User: The target is a bacterial D-aminoacyl-tRNA deacylase: MRVLLQRVRTASVEAGGEQVAKIGPGLLLLVGFGEADRGDWQSKIDRAAEKLVNLRVFANDRGRLDHSVVDIHGDILAVPQFTLYGKSHKGRRPDFTDAMDPAVASPAFDAFRTALESALGKTVPAGVFGAEMQVTLVNDGPLTLQFEF

The starting design is an 87-residue minibinder: GKFAIFLLDGGTLVFYFKDDNGDSIWVYFENDDKDPRKFRESLEKIVDEIEYIFKNFNEDDEDDEEFEDELKDAKEEFLEELEEFLR

A model of the two together, with the target as the first chain:
């Protein structure tokens, strides 16, 4: 399970020409499940959600990274992104064969979104699984973190 | 846990930590300093910031001396490799 985290001033998602999600200050999470997660993704999502929500990546009044997204009353925008499993070591075209089957990845993403909402204590706006999406963000920092669960 | 520090082409620093659950985190910092000899000062500031992120990710007690010693060792190893590269 891979997550790309960006600290944002704002982020939004459009699908089919319509805005489907928007947040102010908080975290943008790009979320991908790998084929290796097929047997155990249920055991990972609660731990992953808890770690991500409690991660201290927001500055206090002294400029130290001492606050979580919860501490700043921020939001999380979750976007399904199977291309985090992209490989390009065989020519110039990316290979995504390590990504989980969409039929399993879709409910895994929904369950992870629910785990994020439980940990954050508020609604987590999301992108549309399998849709072509336009993601707009202002990275705050910049700060970008990559995770593997 | 396992720590590593990398310098990518273009001056990007990568900090890596893997916890006892096998969960991994990568933190990326862009360094705009074009003089590699001044890079040590930037690294020390960044490592202090990274320590808080990695302790929180590991869910460690603030008094975990083994964690702090391992991070310190990874920093010193990277600085030695950087100095050797700059010769």
């Amino acid at each position: 399970m891979r997550v790309l985290l960006q600290r944002v001033r704002t982020a939004s998602v459009e699908a089919g020409g319509e805005q489907v999600a928007k947040i102010g200050p908080g975290l943008l999470l790009l979320v991908g499940f790998g084929e290796a997660d097929r047997g155990d993704w249920q055991s990972k999502i609660d731990r992953a959600a808890e770690k991500l929500v409690n991660l201290r990546v927001f500055a206090n009044d002294r400029g130290r990274l001492d606050h979580s997204v919860v501490d700043i009353h921020g939001d999380i925008l979750a976007v399904p992104q199977f291309t985090l499993y992209g490989k390009s070591h065989k020519g110039r075209r990316p290979d995504f064969t390590d990504a989980m089957d969409p039929a399993v990845a879709s409910p895994a993403f929904d369950a992870f979104r629910t785990a994020l909402e439980s940990a954050l204590g508020k609604t987590v706006p999301a992108g549309v699984f399998g849709a072509e999406m336009q993601v707009t963000l202002v990275n705050d920092g910049p700060l970008t973190l990559q995770f593997e669960f | 846990g396992k720590f590593a520090i990398f310098l990518l082409d273009g001056g990007t620093l990568v900090f890596y930590f893997k916890d006892d659950n096998g969960d991994s985190i990568w933190v990326y910092f862009e360094n705009d300093d074009k003089d590699p000899r001044k890079f040590r000062e930037s690294l020390e500031k960044i490592v202090d910031e990274i320590e808080y992120i990695f302790k929180n990710f590991n869910e460690d007690d603030e008094d975990d001396e083994e964690f702090e010693d391992e991070l310190k060792d990874a920093k010193e190893e990277f600085l030695e490799e950087l100095e050797e590269f700059l010769r």

How does it sit?

Expert: The binder's third strand pairs with the target's C-terminal strand, Ser24 and Trp26 forming backbone hydrogen bonds to target Glu148 and Gln146. Binder Ile25, Val27 and Phe57 cover hydrophobic side chains there, while Asp19 and Asp23 face the target's basic Arg47 and Lys51. The binder's first helix lies against target loop residues, including Leu55, Arg56 and Leu65. All structures and effects on binding here are computed, not measured.

User: In the first round, does combining Asp19Gln, Trp26Thr, Ile53Tyr and Asn56Ala weaken binding?

Expert: No, predicted binding looks unaffected. The salt bridges to target Lys51 go, as do the indole's packing and position 56's hydrogen bonds, but Tyr53 reaches target Leu143 and Leu145. Gains may offset losses. The starting design remains the incumbent, the best so far.

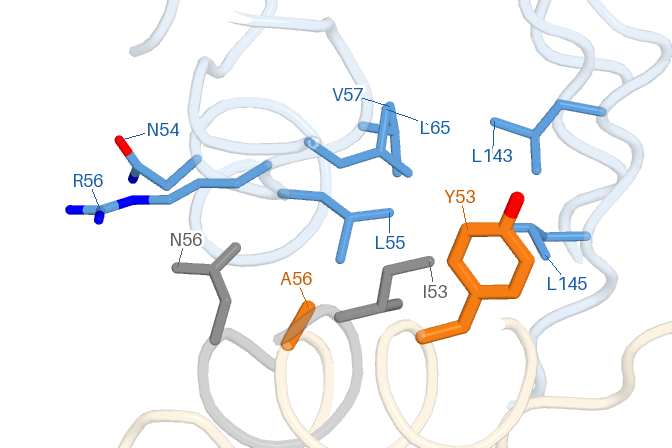
Ile53Tyr and Asn56Ala near target Leu55, Leu65 and Leu145, with old side chains gray, new ones orange and target residues blue. The close-ups each come from a single predicted structure, whose polar contacts are dashed; the text counts only contacts that most of the models share.

User: What consequence do Ser24Asn and Ile25Ser have?

Expert: Predicted binding becomes much weaker, with no reliable placement. Ser24 pairs with target Glu148 and Ile25 rests against target Phe147. Asparagine is a poor strand former and serine offers little hydrophobic surface, so either could be responsible.

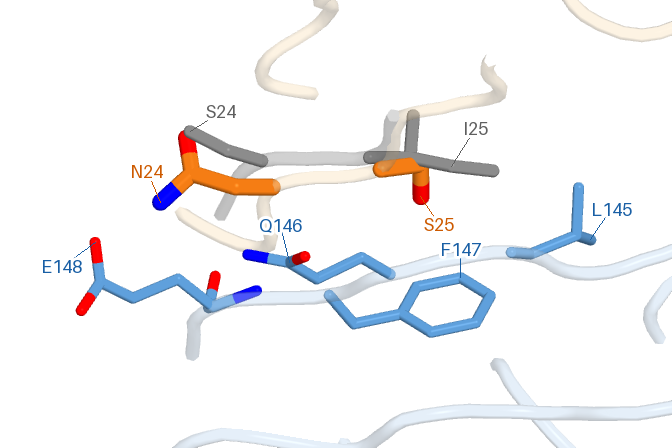
Ser24Asn and Ile25Ser overlaid on the incumbent's pose, beside target Phe147 and Glu148.

User: Does the variant with Asp23Glu, Ile25Gln, Val27Thr and Tyr52Glu show enhanced affinity?

Expert: No, predicted affinity is greatly diminished, and the pose is uncertain. Polar groups replace the side chains touching target Leu145 and Phe147, a plausible cause, though the residues contacting target Arg47 and Arg64 change too.

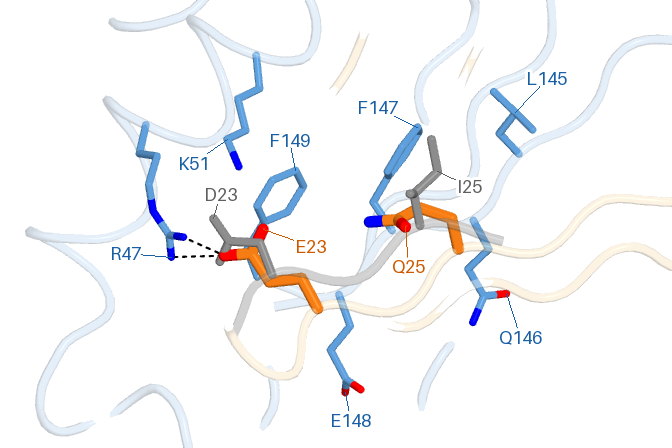
Asp23Glu and Ile25Gln with target Arg47, Lys51 and Phe147.

User: Do Asp19Trp, Asp23Asn, Ile53Val and Asn56Glu weaken or strengthen the association?

Expert: They weaken it sharply in the prediction, leaving no trustworthy pose. The carboxylates that pair with target Arg47 and Lys51 are removed, which may matter, but the helix substitutions could share the blame.

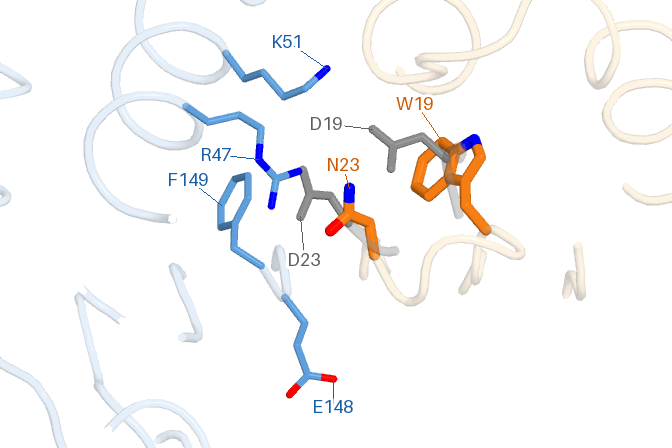
Asp23Asn and Asp19Trp near target Arg47 and Lys51.

User: Does Asn56Ser weaken binding?

Expert: No, it is predicted to strengthen it, and this becomes the incumbent. Serine gives up hydrogen bonds to the backbone of target Asn54 and Leu55 but keeps the one to Arg56. Binder Phe57 now touches target Leu55, so the smaller side chain perhaps lets the helix settle closer.

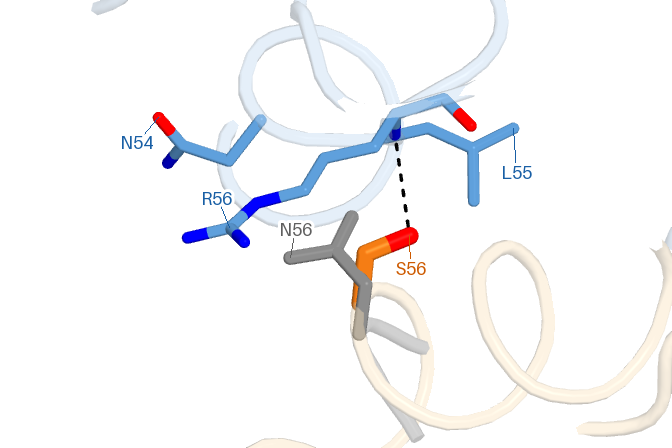
Asn56Ser beside target Asn54, Leu55 and Arg56.

User: What consequence do Asn21Glu, Ile25Val, Glu49Asp and Tyr52Val have?

Expert: Predicted binding becomes stronger, and all are carried forward. Glu21 forms a salt bridge with target Lys51, and Val25 touches target Leu145 as well as Phe147. Val52 trades tyrosine's hold on target Arg64 for contact with Arg56 and Leu65, while Asp49 also meets target Leu65. Compact side chains seem to fit well, though none earns the credit alone.

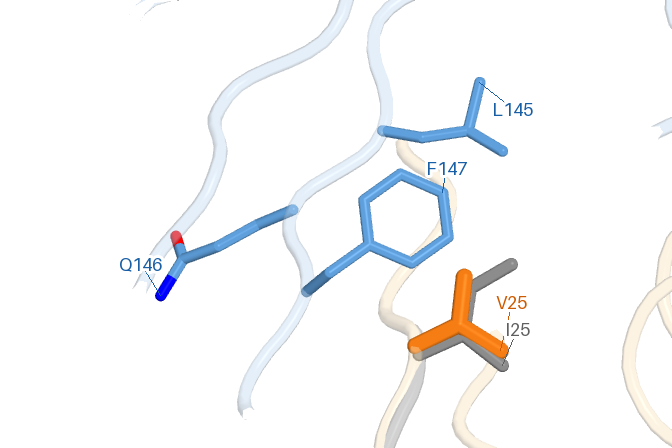
Ile25Val against target Leu145 and Phe147.

User: Do Glu21Gln and Lys45Leu enhance affinity over that incumbent?

Expert: No, predicted affinity is comparable, so neither is kept. The salt bridge to target Lys51 gives way to a hydrogen bond with Arg47, and Leu45 only grazes target Arg64. That bridge appears dispensable.

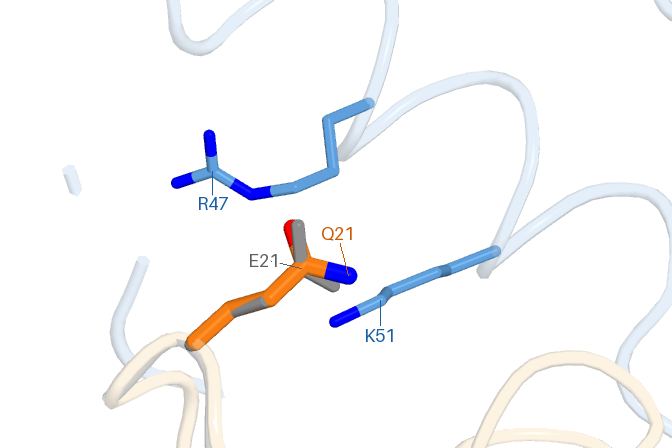
Glu21Gln near target Arg47 and Lys51.

User: Do Val27Met and Ile53Phe weaken or strengthen the association?

Expert: They are predicted to weaken it greatly. Met27 still touches target Leu145, while Phe53 leaves target Leu65 for Leu55, Leu145 and Phe147. Enlarging both may crowd the interface. Bulk at 53 is not a sufficient explanation, since the first round's combination tolerates tyrosine.

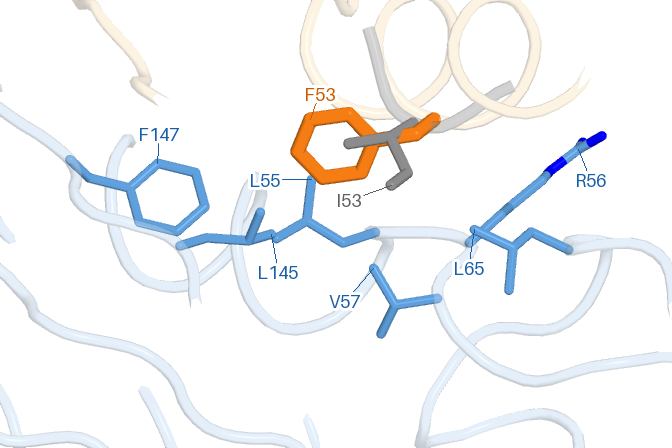
Ile53Phe among target Leu55, Val57, Leu65, Leu145 and Phe147.

User: Does Glu21Gln with Pro36Gln weaken binding?

Expert: No, the pair strengthens predicted binding and joins the incumbent. Gln21 merely brushes target Arg47 and Lys51, and position 36 makes no lasting target contact with either residue. The contacts do not explain the gain; replacing proline might help the binder's first helix.

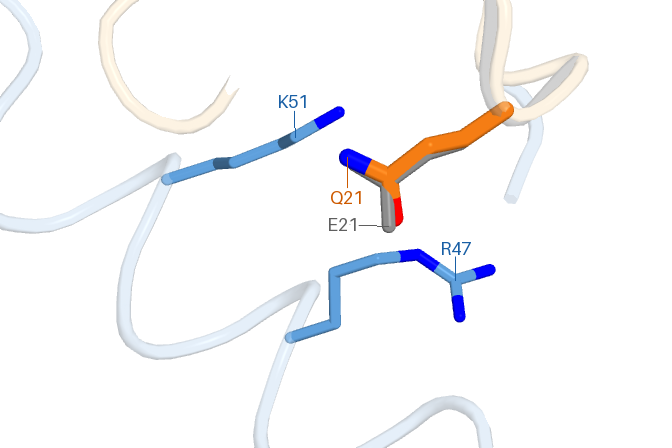
Glu21Gln beside target Arg47 and Lys51.

User: What consequence does Trp26Ile have?

Expert: Predicted binding becomes weaker. The backbone bond to target Gln146 survives, but the indole's packing against Gln146 and Glu148 disappears, as does binder Tyr28's backbone bond to target Thr144. The broad ring probably steadies the paired strands here, although the first round's combination manages without it.

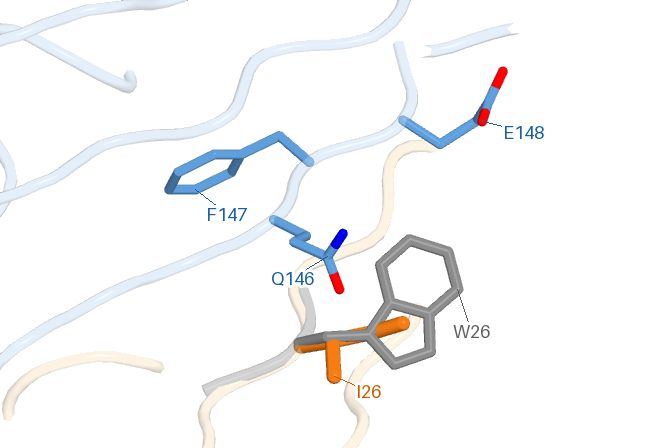
Trp26Ile alongside target Gln146, Phe147 and Glu148.

User: Do Lys18Arg and Glu30Pro enhance affinity?

Expert: No, predicted affinity is greatly diminished. Neither position steadily touches the target, yet binder Trp26 loses contact with target Glu148, and binder Tyr28 its bond to target Thr144. Proline lacks a backbone NH and may distort the pairing strand.

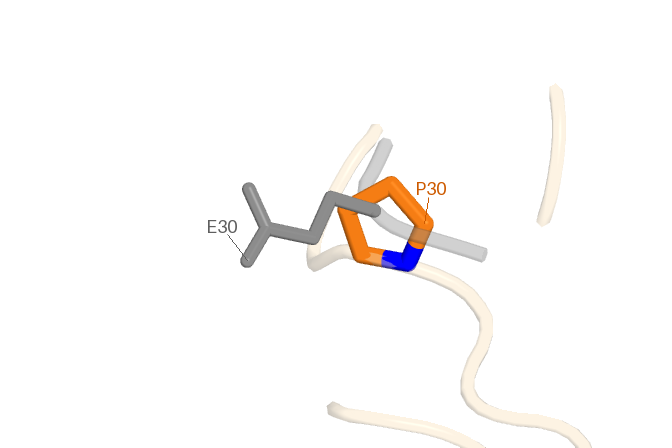
Glu30Pro, with no target residue close enough to draw.

User: Do Val27Thr, Tyr28His, Lys45Arg and Asp48Glu weaken or strengthen the association?

Expert: They weaken it, by prediction. Thr27 gains a hydrogen bond to target Thr144's backbone, but His28 loses its own. Glu48 preserves a salt bridge with target Arg64, while Arg45 brings positive charge near that same arginine. Looser pairing and repulsion could both contribute.

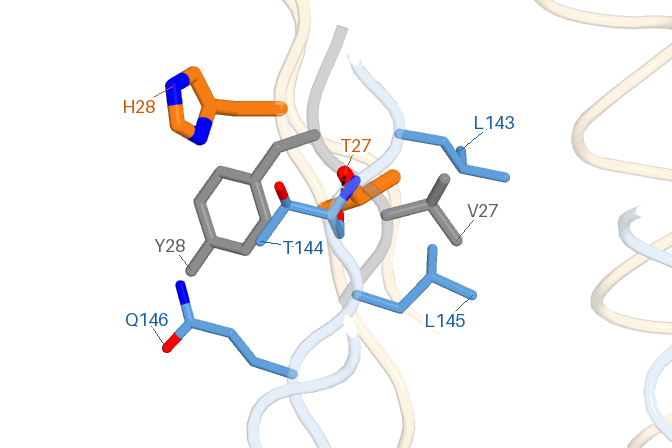
Val27Thr and Tyr28His beside target Thr144 and Leu145.

User: Do Ser24Thr and Asp69Glu weaken binding?

Expert: Yes, they are predicted to. Thr24 retains the backbone bond to target Glu148, but binder Trp26 loses contact with that residue. Binder Phe29 newly reaches target Leu143, and position 69 stays clear of the interface.

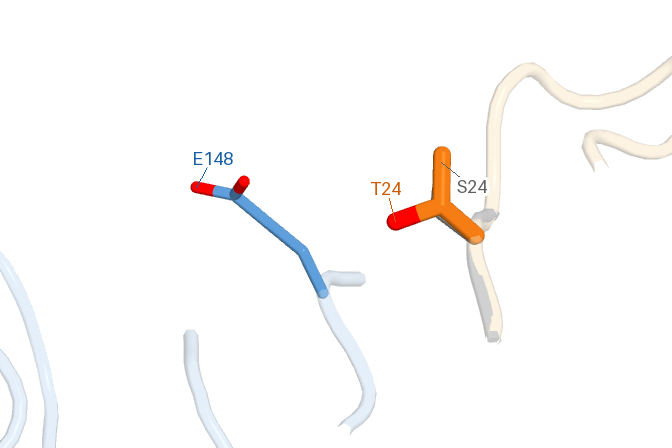
Ser24Thr next to target Glu148.

User: What consequence does Ser24Thr have alone?

Expert: Predicted binding again becomes weaker, so this substitution suffices. Its backbone bond holds, but binder Trp26 parts from target Glu148 and binder Tyr28 loses its bond to target Thr144. The added methyl may nudge the strands out of their best fit.

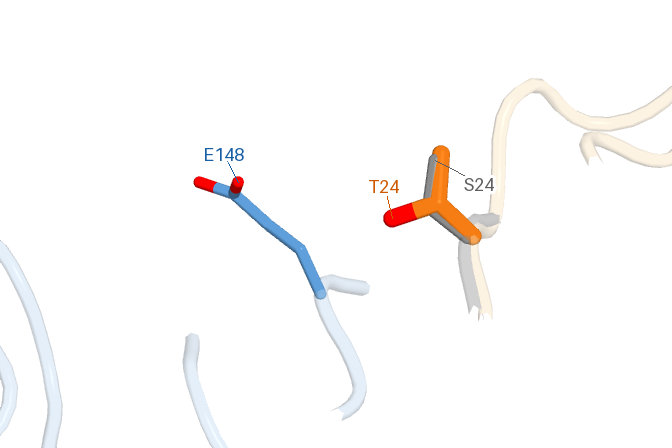
Ser24Thr alone, with target Glu148.

User: Does Tyr28Phe enhance affinity?

Expert: No, predicted affinity is diminished. Phe28 only skims target Thr144 and Gln146, and the backbone bond to Thr144 is gone. The missing hydroxyl is not part of that bond, so its effect is presumably indirect.

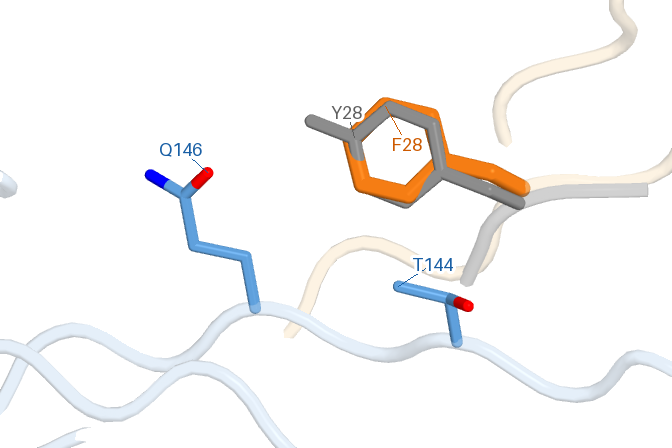
Tyr28Phe near target Thr144 and Gln146.

User: Do Gln21Glu and Ser24Thr weaken or strengthen the association?

Expert: They weaken the predicted association. Glu21 forms salt bridges with target Arg47 and Lys51, and binder Asp49 gains one with target Arg64, but binder Tyr28's bond to target Thr144 is lost. Extra charge pairing apparently cannot make up for Thr24.

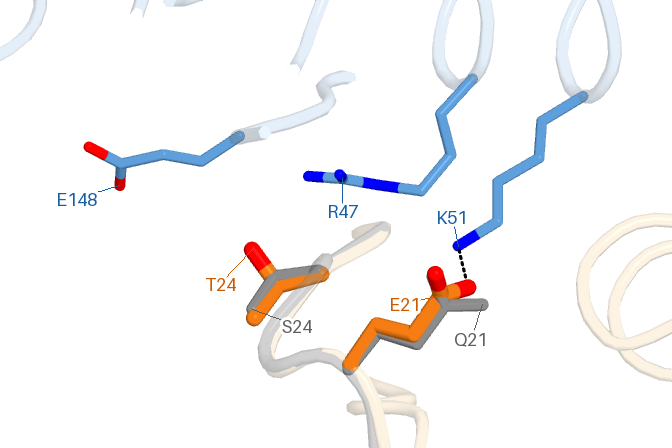
Ser24Thr and Gln21Glu with target Arg47, Lys51 and Glu148.

User: Which design is best overall, and what does this target want?

Expert: The best carries Asn21Gln, Ile25Val, Pro36Gln, Glu49Asp, Tyr52Val and Asn56Ser. It has a confidently modelled interface and far better predicted binding than the start: GKFAIFLLDGGTLVFYFKDDQGDSVWVYFENDDKDQRKFRESLEKIVDDIEVIFKSFNEDDEDDEEFEDELKDAKEEFLEELEEFLR

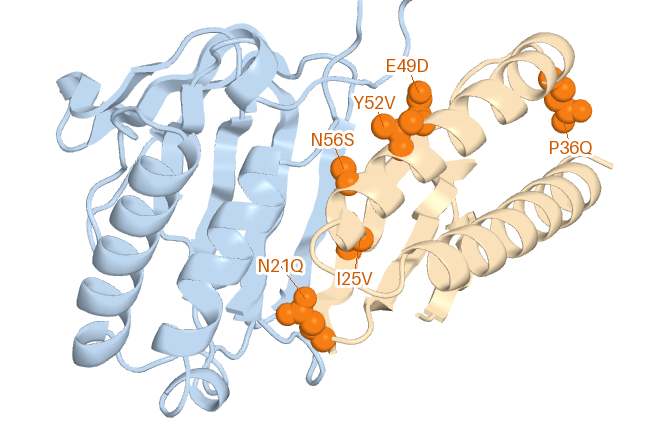
The final complex, with the target pale blue, the binder pale orange and side chains that differ from the start as orange spheres.

The predictions favor an intact binder strand, with Ser24, Trp26 and Tyr28 bonded through their backbones to target Glu148, Gln146 and Thr144. Between them, compact hydrophobic Val25 and Val27 suit target Leu145 and Phe147. On the helix, they favor small, polar Ser56 against target Arg56's backbone, with Val52 and Ile53 by target Leu65. Binder Phe57, never varied, spans target Lys51, Leu55, Phe147 and Phe149. Acidic binder residues 19, 23 and 48 complement target Arg47, Lys51 and Arg64, though position 21 needs no charge.

They disfavor Thr24, Ile26 and Phe28, each tested alone. On the weaker evidence of combinations, they also disfavor polar residues at 25 and 27, enlarging 27 and 53 together, removing the charges at both 19 and 23, and proline in the pairing strand.